# Tuning a nanobody against a DUF3144 protein

The target is a bacterial DUF3144 domain-containing protein.

Target sequence: MSKNIDMDTLYKTADKFIDLANILAQEDKSGTVGSAFRFAAARYSAFELSLSNRDLAKEKEELKEELLKDYALMLDENLDVYIRHLREKAQQEKSQSKLKVFS

Starting nanobody, numbered sequentially along its chain: QVQLQESGGGLVQAGDSLRLSCAASGRTSSIYAVGWFRQAPGKEREFVAGINLRLDSTHYADFVKGRFTISRDNVKNTVYLQMNSLKPEDTAVYYCAAMLLPGYYNRPETYDYWGQGTQVTVSS

All structures and outcomes here are computer predictions, and none has been checked by experiment.

## CDR3 along the target's helices

What happens when the nanobody carries Tyr113Pro?

Prediction: The mutant ranks worse than the starting design. Tyr113 rests against the target's Gln92, whereas proline finds no steady partner. Next door, the binder's Asp112 loses its hydrogen bond to the target's His85, its salt bridge with Lys89 and its backbone hydrogen bond to Gln92, and now simply leans on Lys89. Proline restricts the backbone, so it probably pulls this neighbor out of position.

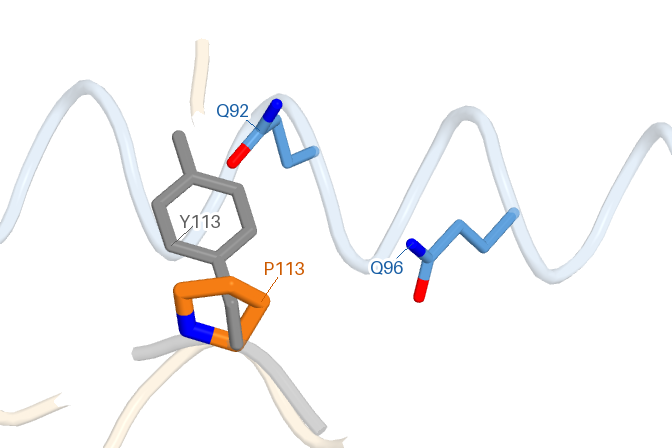
Tyr113Pro beside the target's Gln92 and Gln96, with the old side chain in gray, the new one in orange and target residues in blue. Throughout, dashed lines are the polar contacts of just the one model drawn; the text follows the consensus of the predictions, so the two can differ.

How does Tyr104Gly fare?

Prediction: It is predicted to weaken binding. The tyrosine lies against the target's Asn22 and Ala25, and with glycine the model cannot place the nanobody with confidence. Lost packing and a floppier loop are both plausible causes, but there is no reliable structure to check them against.

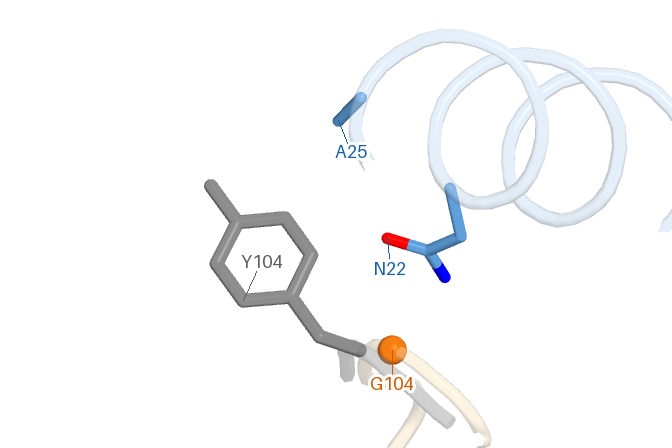
Tyr104Gly with the target's Asn22 and Ala25.

What does Asn106Gly do?

Prediction: This mutation comes out harmless, though it brings no gain and is not kept. Asn106 sits against the target's Gln26, which glycine only grazes. The asparagine's contact apparently contributes little.

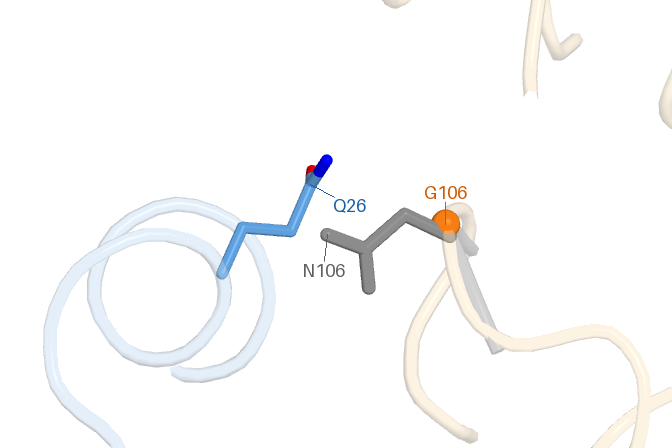
Asn106Gly with the target's Gln26.

And Tyr104Asn?

Prediction: The mutant ranks worse. Asparagine hardly reaches the target's Asn22 and Ala25, suggesting that it is too short to cover the surface as the ring does. The binder's Arg107 is no longer close to the like charge of the target's Lys29, but any relief from that does not make up the difference.

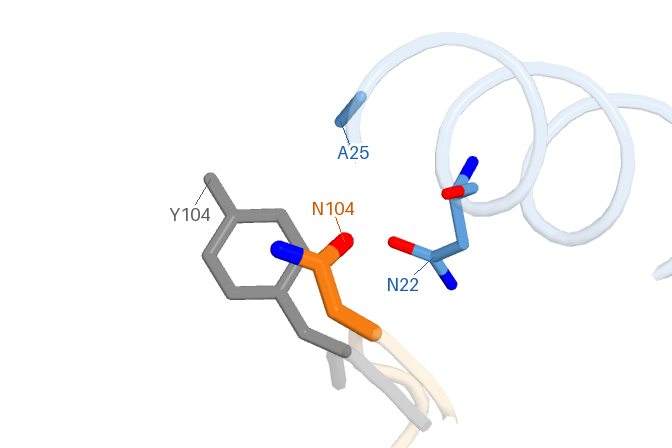
Tyr104Asn with the target's Asn22 and Ala25.

Where does Tyr104Arg land?

Prediction: It ranks about level with the starting design, which remains the running best. Arginine keeps the packing against the target's Asn22 and Ala25 and extends to Gln26. Its long chain and flat tip can probably cover much of what tyrosine covers, so an aromatic ring seems optional here.

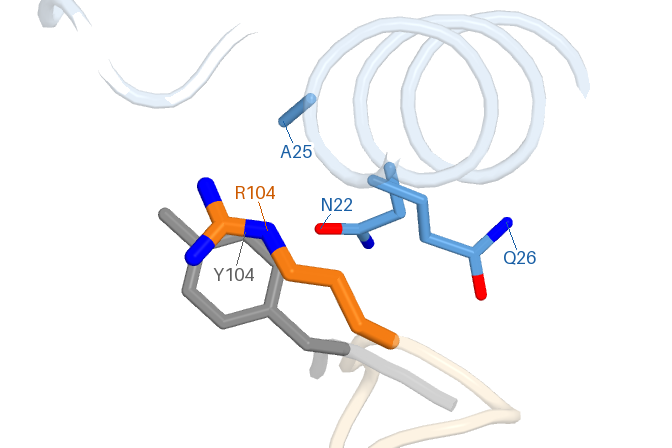
Tyr104Arg with the target's Asn22, Ala25 and Gln26.

What is the effect of Tyr113Phe?

Prediction: The swap is predicted to be harmless, and tyrosine stays. Phenylalanine rests on the target's Gln92 just as tyrosine does, so the hydroxyl looks dispensable. Unlike proline, it preserves both the ring and an ordinary backbone.

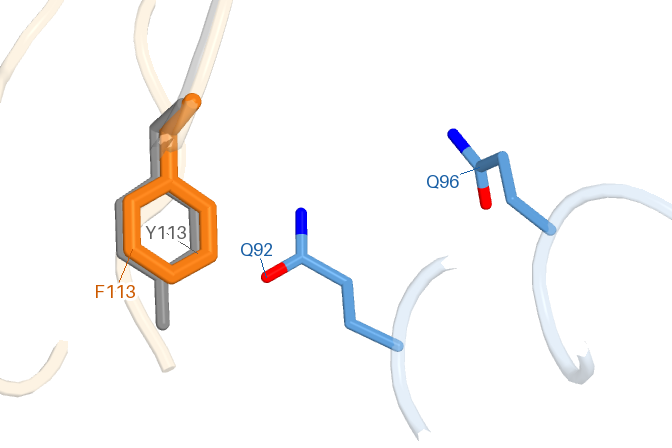
Tyr113Phe with the target's Gln92 and Gln96.

How about Asn106Asp?

Prediction: It is predicted to strengthen binding and becomes the running best. Where asparagine lies against the target's Gln26, aspartate forms a salt bridge with the target's Lys29. The two side chains are nearly the same shape, which points to the negative charge as the cause. Nearby, the binder's Tyr104 also settles against Lys29, while its Tyr105 loses packing against the target's Asp19.

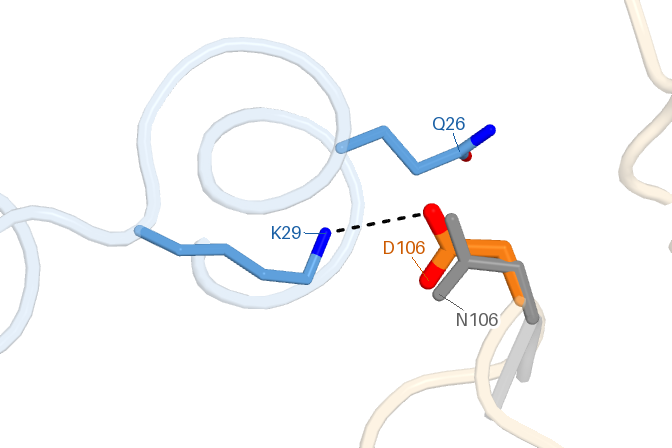
Asn106Asp with the target's Gln26 and Lys29.

## CDR1 and CDR2 near the target's Asp15

With Asp106 in place, what does Tyr32Trp do?

Prediction: The mutant ranks worse than the running best. Tyr32, in CDR1, packs against the target's Asp15, while tryptophan lies against Ile18 instead. A large ring on a hydrophobic residue might sound attractive, but the result suggests that it does not repay the lost contact.

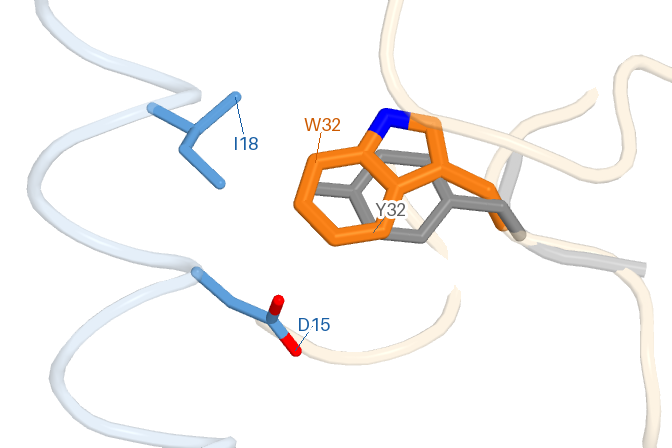
Tyr32Trp with the target's Asp15 and Ile18.

What comes of Asn52Phe?

Prediction: This CDR2 mutation is predicted to be harmful. Asn52 only brushes the target's Asp19. Phenylalanine reaches the target's Asp15, and the binder's Tyr32 loses its own contact there. The new ring may crowd out the old one while offering an acidic residue no polar partner. This mutant and Tyr32Trp both give up the tyrosine's contact with Asp15, hinting that it matters.

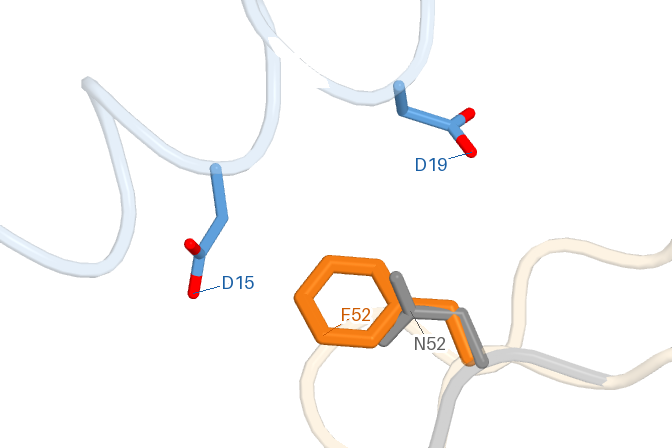
Asn52Phe with the target's Asp15 and Asp19.

## Along the CDR3 loop

How does Tyr104Leu compare?

Prediction: It ranks worse. In the running best, Tyr104 spans the target's Ala25 and Lys29, whereas leucine sits on Asn22 and Ala25. The binder's Tyr105 gains a backbone hydrogen bond to the target's Gln26, Asp106 packs against that same residue, and Arg107 is no longer near the charge of Lys29, yet none of this compensates. Reach is a likely common thread: long tyrosine and arginine do comparably well at this position, while glycine, asparagine and leucine fall short.

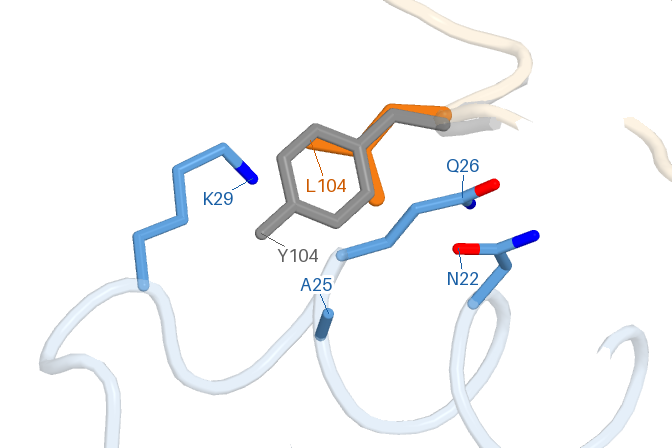
Tyr104Leu with the target's Asn22, Ala25, Gln26 and Lys29.

What happens with Leu101Val?

Prediction: The ranking is essentially unchanged, and leucine stays. Leu101 nestles against the target's Val81, Tyr82 and His85. Valine keeps Tyr82 and His85 but misses Val81, and the binder's Leu100 comes off His85. A smaller hydrophobic side chain seems enough to hold the heart of this patch.

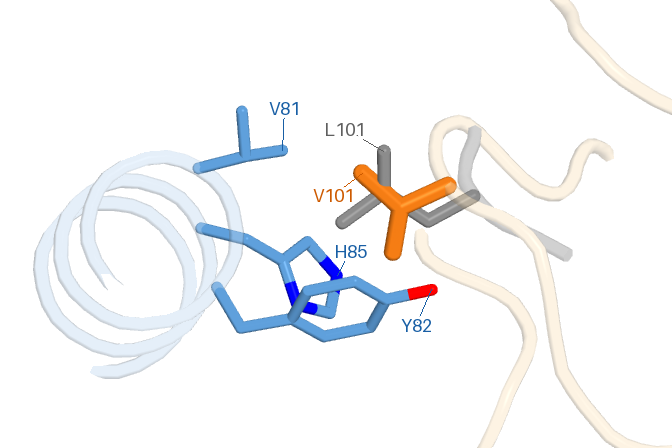
Leu101Val with the target's Val81, Tyr82 and His85.

What does Arg107Val do?

Prediction: It is predicted to be helpful and joins Asp106 in the running best. Arg107 presses against the target's Lys29, putting positive charge beside positive charge. Valine is neutral and makes only glancing contact with the lysine in this model, while the binder's Asp106 gains packing against the target's Gln26. Removing the repulsion probably lets the loop sit more comfortably around the salt bridge.

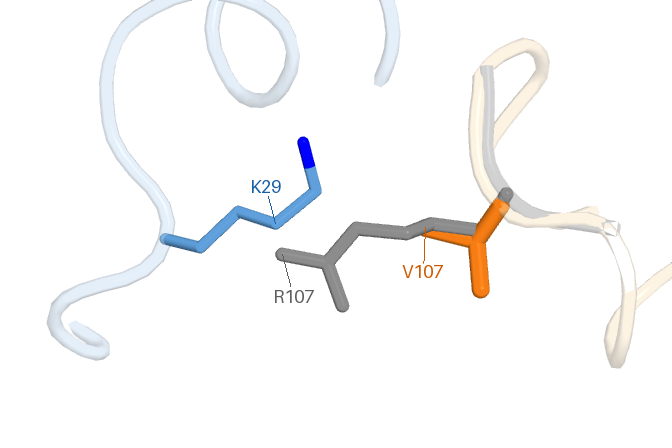
Arg107Val with the target's Lys29.

How does Glu109Asp rank?

Prediction: It comes out about the same as the running best and is not adopted. Either residue makes a backbone hydrogen bond to the target's Lys89. With the charge preserved and the contact running through the main chain, a shorter side chain would be expected to matter little.

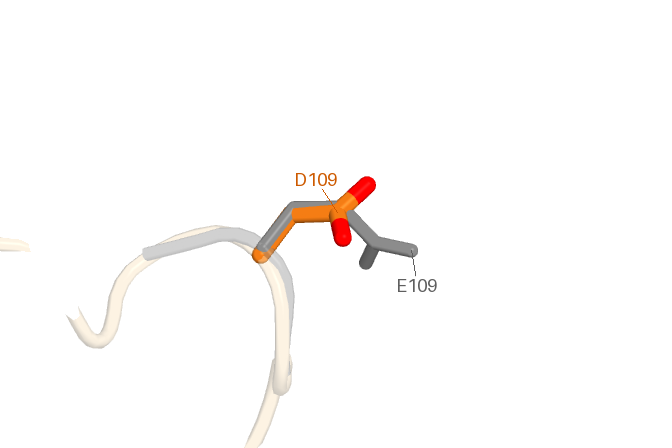
Glu109Asp, with no target residue close enough to be drawn.

What about Leu101Gly?

Prediction: This mutant ranks far worse. Leucine's packing against the target's Val81, Tyr82 and His85 gives way to a complex with no trustworthy binding position. Since valine is tolerated, the likely lesson is that this patch needs some hydrophobic bulk to anchor CDR3. Glycine's flexibility may add to the damage.

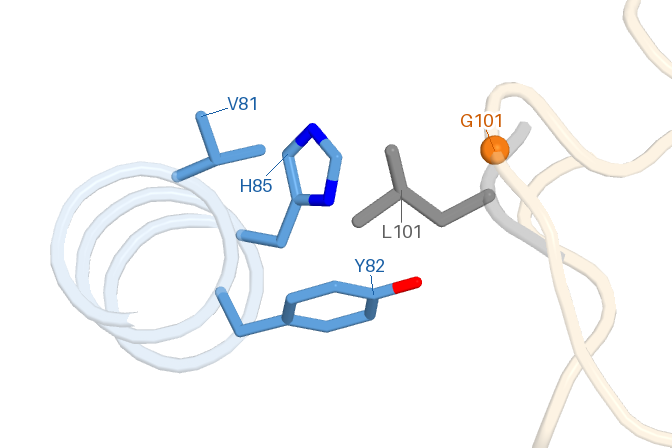
Leu101Gly with the target's Val81, Tyr82 and His85.

What follows from Tyr111Ile?

Prediction: The mutation is predicted to be harmless, with no gain to carry forward. Tyr111 scarcely meets the target's Lys89, while isoleucine makes a backbone hydrogen bond to it. The binder's Asn52 also picks up a hydrogen bond to the target's Asp19. Extra hydrogen bonds in a model evidently need not lift its rank.

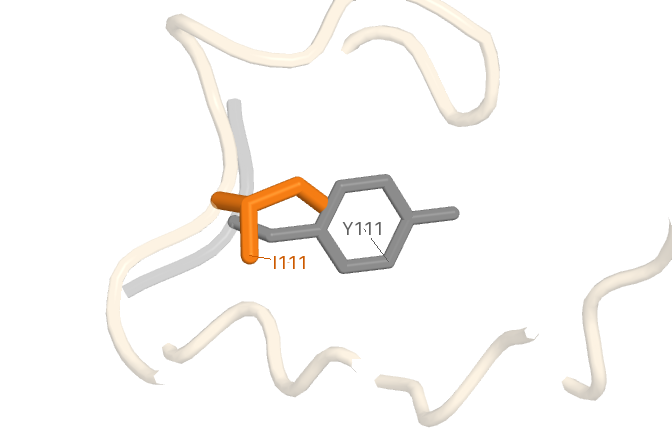
Tyr111Ile, with no target residue near enough to be shown.

## CDR2 and its neighbor CDR3

What is the outcome of His59Asn?

Prediction: The mutant ranks better and becomes the running best, keeping Asp106 and Val107. His59, in CDR2, hydrogen-bonds to the target's Asp19 and packs against Ile23, whereas asparagine only skims Ile23 and Gln26. The binder's Tyr105 now packs against Ile23, and its framework residue Asp62 comes near the like charge of the target's Glu27. The smaller side chain may make room for Tyr105, but with a hydrogen bond lost and a possible repulsion added, the contacts do not fully explain the gain.

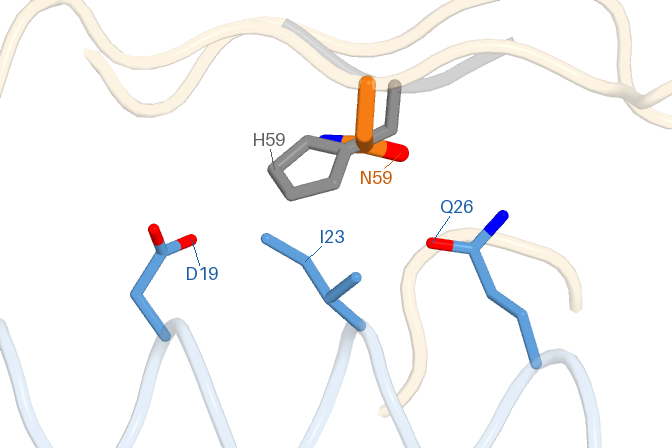
His59Asn with the target's Asp19, Ile23 and Gln26.

What does Glu109Asp do alongside Asn59?

Prediction: Again it makes no real difference to the ranking, so glutamate stays. The backbone hydrogen bond to the target's Lys89 persists, and the binder's Asn59 gains a hydrogen bond to the target's Gln26. The position seems indifferent to which acid it holds.

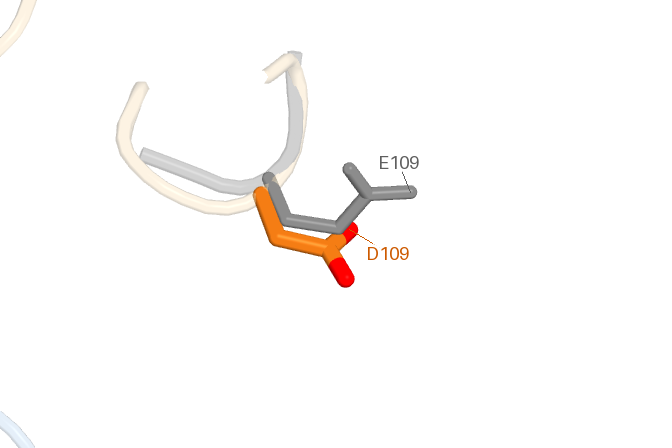
Glu109Asp in the design carrying Asn59, with no target residue close enough to be drawn.

How does Asp106Gly fare?

Prediction: It is predicted to weaken binding greatly. Aspartate packs against the target's Gln26 and pairs with Lys29, while glycine loses the salt bridge and makes only faint contact with Gln26. The binder's Tyr104 shifts from the target's Lys29 to Asn22, and Tyr105 loses its packing on Asp19. Its Asn59 gains a hydrogen bond to Gln26 and its Asp62 moves away from Glu27, but neither rescues the mutant.

Glycine is harmless in place of asparagine in the starting design, yet very costly in place of aspartate here. That contrast suggests the charge pairing is what makes this position valuable, and that the surrounding loop may now depend on it.

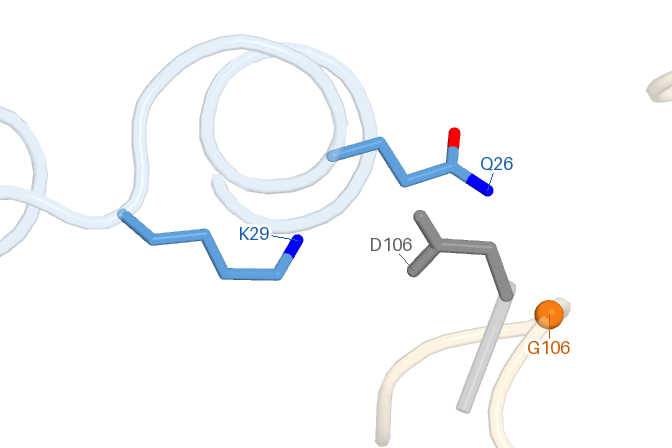
Asp106Gly with the target's Gln26 and Lys29.

## What this target wants from a binder

The best design overall is His59Asn + Asn106Asp + Arg107Val. It ranks far better than the starting nanobody, and its interface is predicted with confidence.

Final sequence: QVQLQESGGGLVQAGDSLRLSCAASGRTSSIYAVGWFRQAPGKEREFVAGINLRLDSTNYADFVKGRFTISRDNVKNTVYLQMNSLKPEDTAVYYCAAMLLPGYYDVPETYDYWGQGTQVTVSS

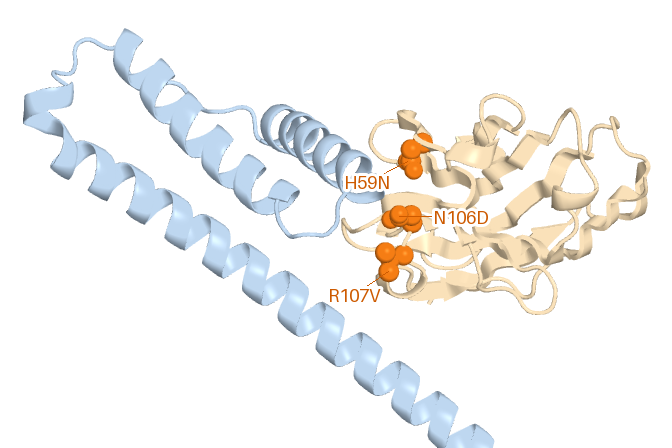
The whole final complex, with the target in pale blue, the nanobody in pale orange and the side chains that differ from the start as orange spheres.

The predictions favor a binder that leans heavily on CDR3. Position 101 needs a hydrophobic side chain for the target's patch of Val81, Tyr82 and His85, with leucine or valine both serving. Position 104 does best with a long side chain that can lie across the target's Ala25 and its neighbors, as tyrosine does and as arginine does in the starting design. Facing the target's Lys29, the favored arrangement is an acid at 106 with a neutral residue such as valine at 107.

Further along the loop, the binder's Asp112 engages the target's His85 and Lys89, and either tyrosine or phenylalanine suits position 113. Positions 109 and 111 tolerate the substitutions tried. In CDR2, asparagine is favored over histidine at 59, possibly because it leaves the target's Ile23 to the binder's Tyr105. The final model also has the binder's Arg54 paired with the target's Asp15, Leu55 packed beside it, and Ser57 and Tyr105 hydrogen-bonded to Asp19, though no mutant probes these binder positions.

The predictions argue against glycine at 101 or in place of Asp106, shorter side chains at 104, a positive charge at 107, proline at 113, and bulkier rings at 32 or 52 that cost the binder its tyrosine contact with the target's Asp15.